# A helical minibinder on a Pseudomonas DUF7079 protein

The surface covered by this binder is a largely helical stretch of a DUF7079 domain-containing protein from Pseudomonas. Leucines and aromatic rings form a nonpolar strip along it, bordered by polar and charged side chains, many of them basic.

Target sequence: MDKSPPSSTAPAKRSWASATEKERSDVYWSLSDAFVDNEVNYEFIARQTEDYDQQEIKRILYEEVAPVCHTNLETVIPMIWSAFNLEQLKADIAETLKARERSRFRRQLDKLLIRWLEFRYKYIWKEISRHYRK

The binder has 66 residues and three helices.

Starting sequence: VSAEEEREVEEFVESLYDKFDEMRRRGLSPEALAFISYILDIADQLSDEEFARYLLTLARARRRAR

Predicted starting complex, target first:
């Protein structure tokens, strides 16, 4: 068996499953910036998330972040125009995930919402993903 | 789908959360689950644009039935 370490130049994606709480929080916060009522720096969001598999970041965007953030873009007077509060964001995501674990009905209803958010906010992923390095 | 139509669909989807809570309190959770499951079964066969239009149709049909 070859015991040599892998090449240091090999493209390696960081695993979301093994990410630390801080690493997960940084990703959540970066993605939440897409939902502030102000100019969004999609390139910066891409830089903060590029170490992960793109399909996993897309899943997190629409399944975990958008459900708790999207109403800021849909109210007549958005309350979040510079940055979401990180601790509140984390708490809201955790509550949502727990609700899905506890209820088959909540999981199914959330699937409908998520599919709608993927359609309505398709431009967000389009803008983030165009900045990922090839 | 226009911006106004998107708002109509969003209001419909959000109203399902309120309707589900009411049905659960009234002991009608199997009916609520069947309804959402039916919508999802249909949606699985639709493109994104067809899905948006389907939801808009449901939103408008619900208003006419009131």
């Amino acid at each position: 068996m070859d015991k040599s370490p892998p090449s240091s130049t090999a493209p390696a994606k960081r695993s979301w499953a093994s990410a630390t709480e801080k690493e997960r929080s940084d990703v959540y916060w970066s993605l939440s910036d897409a939902f502030v009522d102000n100019e969004v720096n999609y390139e910066f969001i891409a830089r903060q998330t590029e170490d992960y598999d793109q399909q996993e970041i897309k899943r997190i965007l629409y399944e975990e972040v958008a459900p708790v953030c999207h109403t800021n873009l849909e109210t007549v007077i958005p309350m979040i125009w510079s940055a979401f509060n990180l601790e509140q964001l984390k708490a809201d995501i955790a509550e949502t995930l727990k609700a899905r674990e506890r209820s088959r009905f909540r999981r199914q209803l959330d699937k409908l919402l998520i599919r709608w958010l993927e359609f309505r906010y398709k431009y967000i992923w389009k803008e983030i993903s165009r900045h990922y390095r090839k | 789908v226009s911006a106004e139509e998107e708002r109509e669909v969003e209001e419909f989807v959000e109203s399902l959360y309120d309707k589900f809570d009411e049905m659960r309190r009234r002991g009608l959770s199997p009916e609520a689950l069947a309804f959402i499951s039916y919508i999802l079964d249909i949606a699985d066969q639709l493109s994104d644009e067809e899905f948006a239009r389907y939801l808009l149709t449901l939103a408008r049909a619900r208003r006419r039935a009131r």

The target's strip runs from F105 through L109, L112 and L113 to W116 and F119. All structures and binding effects here come from computation rather than experiment. Each trial mutates the running best, initially the starting design, and is compared with it.

## The middle of the strip and its borders

Trial 1 makes L46→Q in the loop between binder helices 2 and 3, where the leucine's backbone hydrogen-bonds to target R115. Computed binding goes down, and the variant has no reliable placement on the target. Glutamine offers the same backbone groups, so the leucine side chain may help to shape the loop.

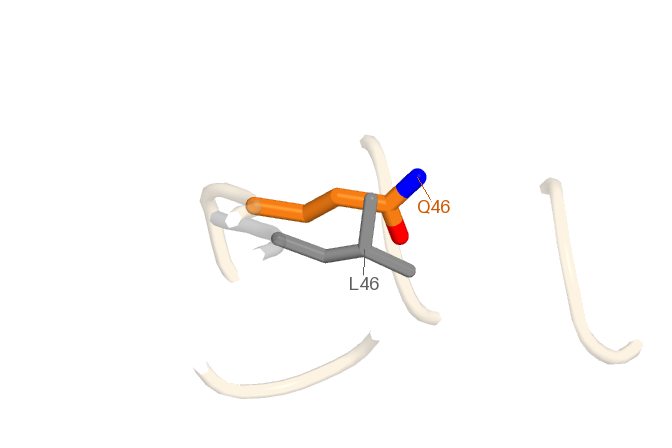
L46→Q, with the old side chain gray and the new one orange; target residues, blue in other close-ups, are too distant to appear. In every panel, a dashed line is a polar contact in that particular model; the text follows the consensus of the predictions, so the two can differ.

In trial 2, F51→K replaces a helix 3 ring that rests against target L112, R115 and W116. The result is a predicted loss, with the binding geometry left uncertain. Lysine probably fits poorly because it brings a positive charge between nonpolar side chains and near an arginine.

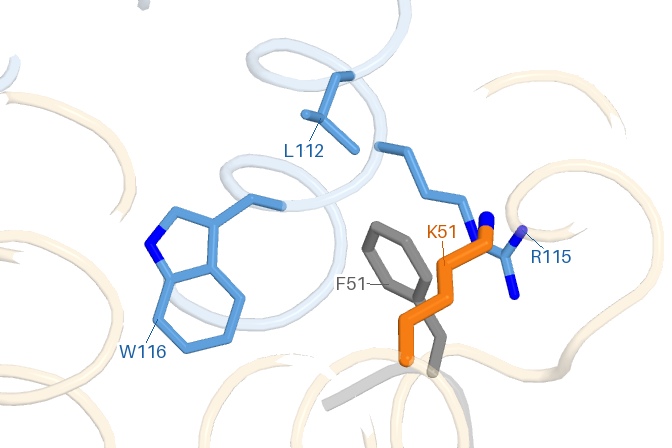
F51→K, overlaid on the earlier pose, with target L112, R115 and W116.

Binder V13, on helix 1, touches target L113, and trial 3 tests V13→R. This variant ranks lower. Its contacts cannot be assigned with confidence, but a long, charged side chain seems ill suited to a site facing leucine.

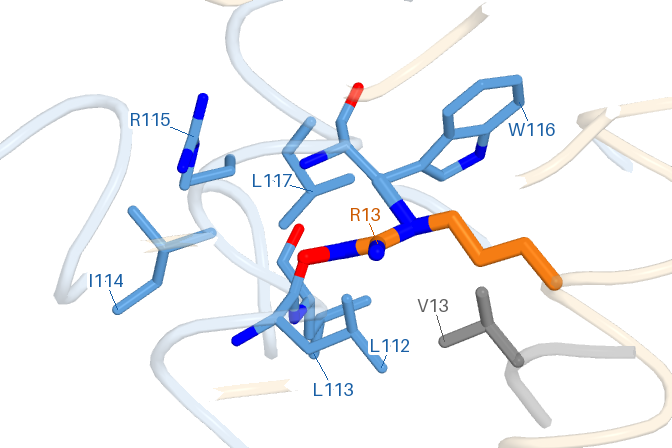
V13→R beside the target segment from L112 to L117.

Trial 4 combines Y17→L/A43→Y. The helix 1 tyrosine lies against target L109 and hydrogen-bonds to D110, while the helix 2 alanine bonds through its backbone to target R115. The pair is predicted to destabilize the complex, and no dependable arrangement emerges. Either the missing hydroxyl at 17 or the added bulk at 43 could be responsible.

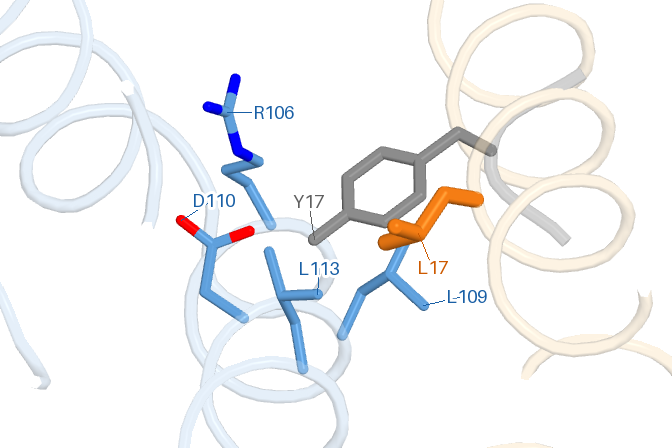
Y17→L, superimposed on the earlier pose, with target R106, L109, D110 and L113.

With V13→A, trial 5 shortens the binder side chain that meets target L113. Computed binding falls, and the binder's position is unresolved. Alanine likely reaches too little of the strip. Together with the arginine result, this suggests that the site needs nonpolar bulk.

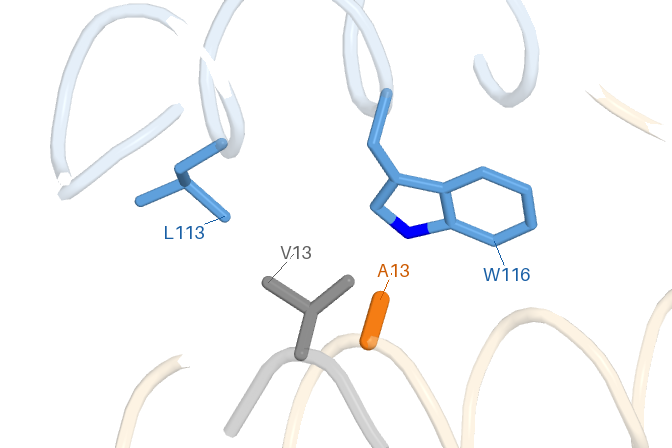
V13→A near target L113 and W116.

Trial 6 introduces Y17→D alone, replacing the ring on target L109 and the hydrogen bond to D110. The mutation is predicted to be damaging and yields no trustworthy model of the complex. Aspartate would cover little of the leucine and might repel D110. The starting design remains the running best.

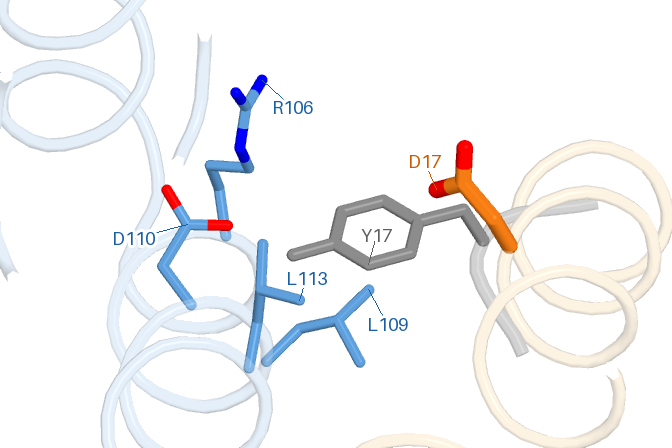
Y17→D, placed on the earlier pose, with target R106, L109, D110 and L113.

## Along helices 2 and 3

Trial 7 makes S37→D on binder helix 2, where serine has no persistent contact with the target. Computed binding goes up sharply. The aspartate forms a salt bridge with target R104 and a hydrogen bond with Q108. Elsewhere, binder F20 gains contact with target R106, and binder L55 with target W116. A carboxylate complements this basic border and may help seat the whole binder. S37→D is carried forward in the new running best.

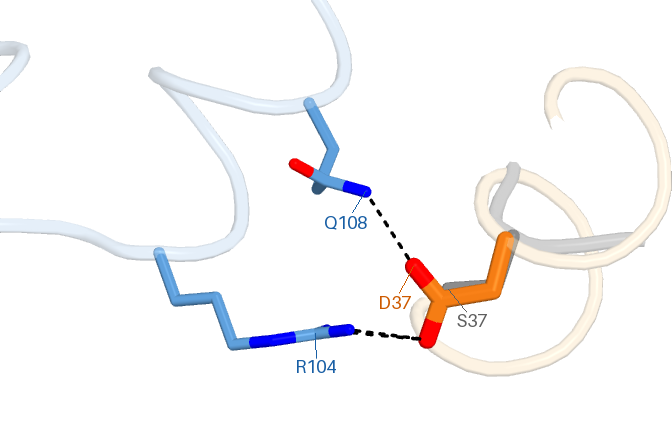
S37→D with target R104 and Q108.

Trial 8 changes helix 3 with E49→R/A52→S. The glutamate only grazes target F119, whereas the alanine sits against its ring. A large predicted loss follows, without a well-defined binding mode. Arginine reverses a charge near a basic surface, and serine puts a hydroxyl at a nonpolar contact. Both are plausible costs, and this trial cannot separate them.

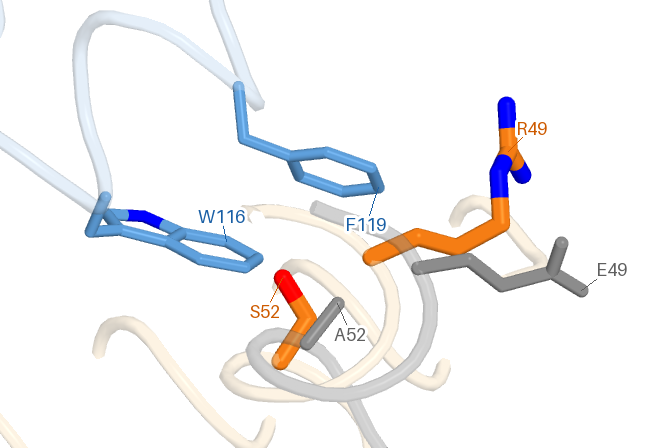
E49→R/A52→S, overlaid on the earlier pose, with target W116 and F119.

In trial 9, F51→N substitutes a small amide for the ring lying among target L112, R115 and W116. The variant ranks far lower and cannot be placed reliably. Since neutral asparagine and charged lysine both lose, the likely common cause is removal of phenylalanine's broad nonpolar surface.

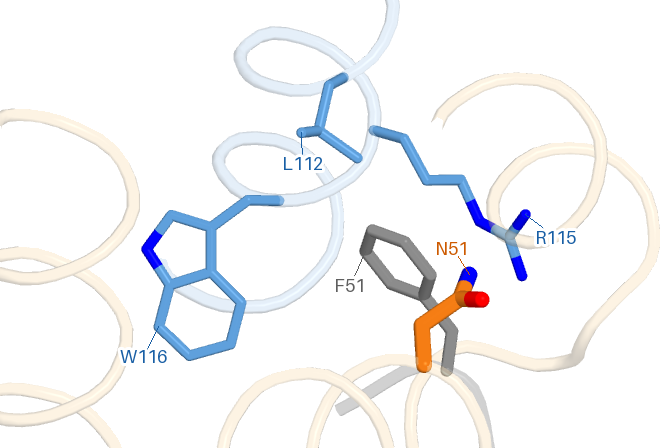
F51→N, superimposed on the earlier pose, with target L112, R115 and W116.

Near the start of helix 2, binder A32 touches target F105. Trial 10 makes A32→P, which is predicted to destabilize the complex greatly. The new contacts are uncertain, but proline lacks an amide hydrogen and constrains the backbone, so it may distort the turn that meets F105.

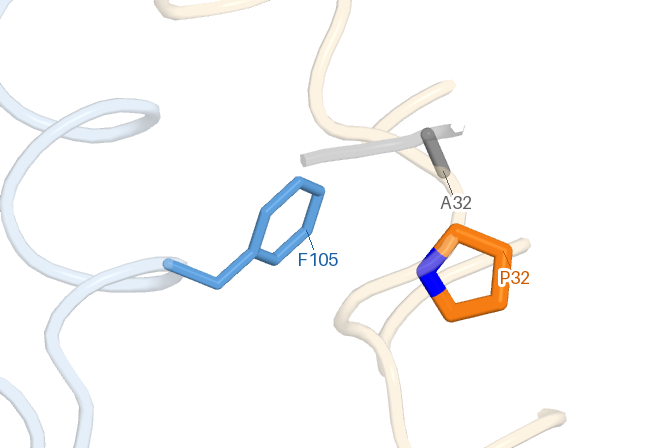
A32→P beside target F105.

Trial 11 pairs L33→F/I39→L on helix 2, where the leucine contacts target F105 and the isoleucine contacts target L112. Computed binding drops steeply, leaving no convincing bound arrangement. Both replacements are hydrophobic, which points to a problem of size or branching, though at which position is unknown.

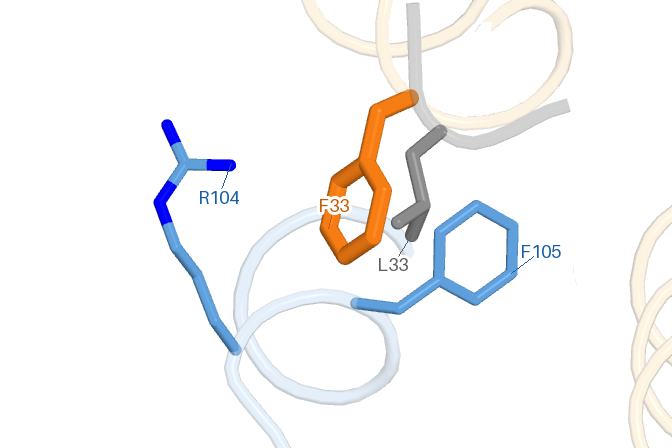
L33→F with target R104 and F105.

Trial 12 tests S47→D in the loop before helix 3, at a residue whose backbone hydrogen-bonds to target R115. The mutation is predicted to be tolerated, with essentially no change. The backbone bond persists, and binder I36 picks up a contact with target L112. The aspartate forms no salt bridge, which may explain why the extra charge brings no benefit. The running best keeps S47.

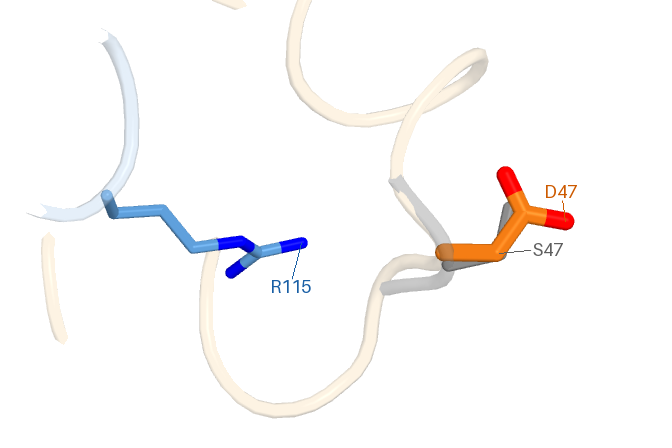
S47→D next to target R115.

## Around the aromatic side chains and the loop

In trial 13, V13→I enlarges the helix 1 side chain on target L113 by one carbon. This brings a predicted gain. Isoleucine keeps the L113 contact and also reaches target W116. It apparently supplies the nonpolar bulk that alanine lacks, without the length and charge of arginine. V13→I joins S37→D in the running best.

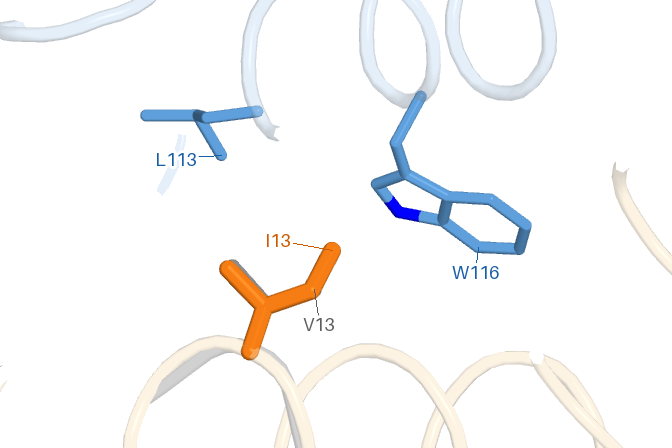
V13→I with target L113 and W116.

Binder I36, on helix 2, nestles among target F105, Q108 and L109. Trial 14 makes I36→Q, and the variant ranks much lower. Of those partners glutamine retains only F105, and binder L33 loses contact with target R104. A flexible, polar side chain probably fills this mostly nonpolar space less well than branched isoleucine.

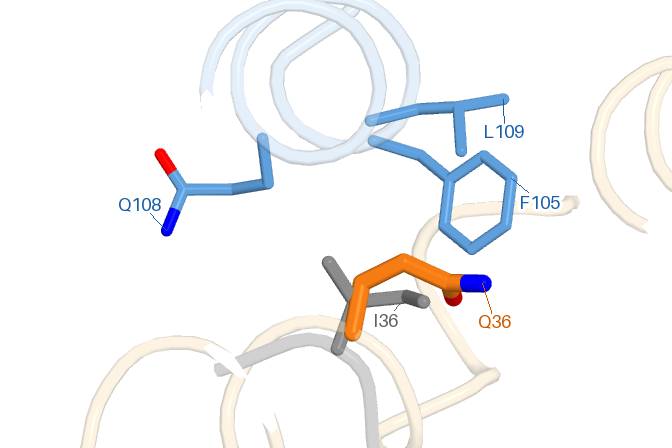
I36→Q with target F105, Q108 and L109.

Trial 15 puts L46→F into the binder loop, at the leucine whose backbone bonds to target R115. It is predicted to be severely damaging, and the binder's placement becomes doubtful. Direct contacts do not explain the loss. As both glutamine and phenylalanine are disfavored, the loop may depend on leucine's particular shape.

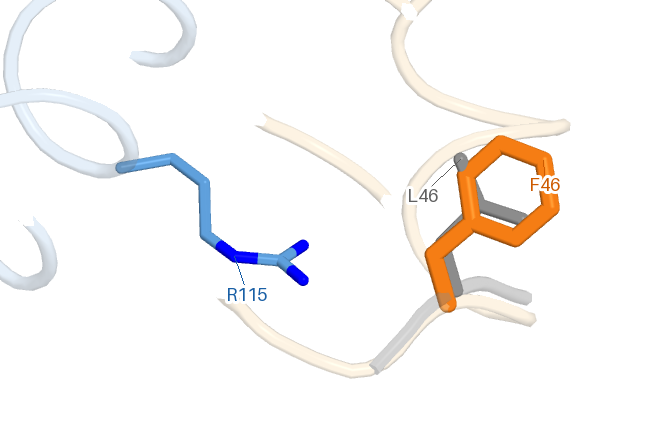
L46→F near target R115.

Trial 16 combines V1→M/K19→E. The binder's N-terminal valine touches target F119, while the helix 1 lysine has no lasting target partner. Together the mutations are predicted to be advantageous. Methionine lies against target W116 instead of F119, the glutamate still makes no steady contact, and binder L33 loses its contact with target R104. The gain could reflect better coverage of the tryptophan, a more negative binder facing a basic surface, or both. Both mutations enter the running best.

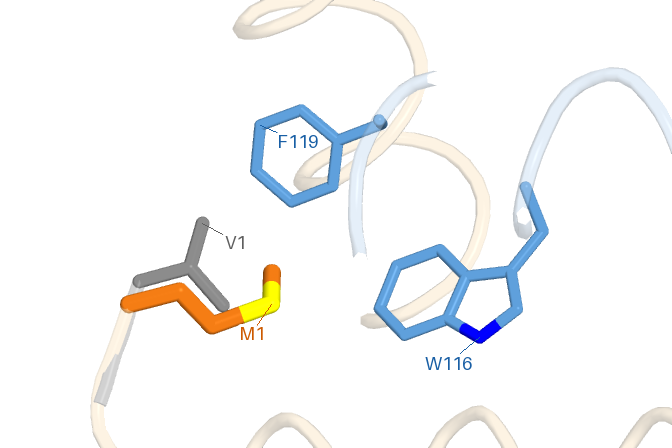
V1→M with target W116 and F119.

Trial 17 makes I36→V/D37→S on helix 2. The isoleucine contacts target F105, Q108 and L109, and the aspartate pairs with target R104 and hydrogen-bonds to Q108. The predicted loss is large. The binder adopts a different pose, with V36 against target L112 and L113, and S37 just brushing target H70 and L113. Given trial 7, losing the aspartate's polar contacts probably contributes, although the smaller side chain at 36 may also matter. Neither mutation is kept.

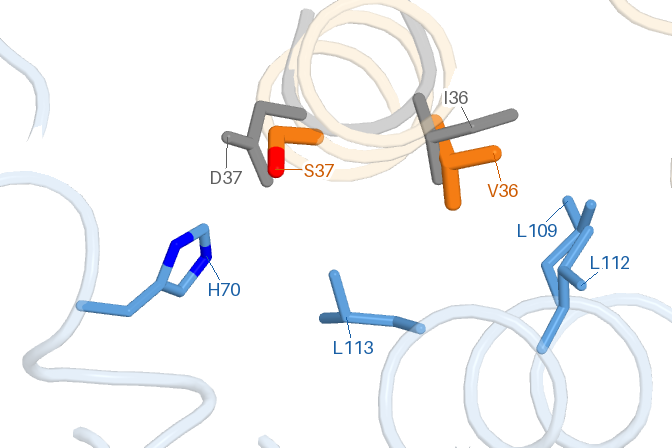
I36→V/D37→S, with the old binder overlaid on the new pose, beside target H70, L109, L112 and L113.

## The interface as a whole

The best design overall comes from trial 16 and carries V1→M/V13→I/K19→E/S37→D. It ranks far higher than the starting design, and its interface is predicted with confidence.

Final sequence: MSAEEEREVEEFIESLYDEFDEMRRRGLSPEALAFIDYILDIADQLSDEEFARYLLTLARARRRAR

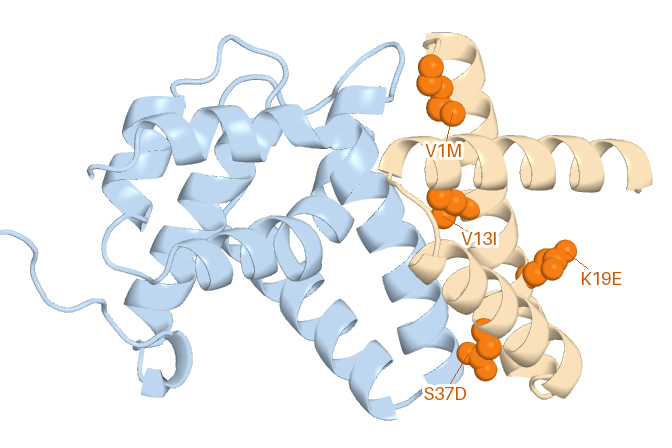
The final complex, with the target pale blue, the binder pale orange and side chains that differ from the start as orange spheres.

The predictions favor a binder that covers the target's nonpolar strip with closely fitted side chains. Among the residues tried, that means phenylalanine at binder position 51 against target L112, R115 and W116, isoleucine at 36 against F105, Q108 and L109, and isoleucine at 13 spanning L113 and W116. Tyrosine at 17 combines nonpolar contact with a hydrogen bond to target D110. Methionine at 1 and glutamate at 19 are favored as a pair, with their separate contributions unknown.

Along the basic border, the predictions favor acidic residues placed where they can reach a partner. The clearest case is binder D37, which engages target R104 and Q108, whereas aspartate at 47 adds no evident benefit. The final model also pairs binder D48 with target R115 and K122, and binder E6 and E10 with target R120, although no trial tests these positions. The binder backbone at 43, 46 and 47 holds target R115, with leucine preferred at 46.

The changes to avoid, by these predictions, are polar side chains at binder positions 36 and 51, a very small or charged residue at 13, aspartate at 17, and proline at 32. Even hydrophobic replacements can lower computed binding, as with L46→F and the pair L33→F/I39→L, so a side chain needs to suit its site in shape as well as polarity.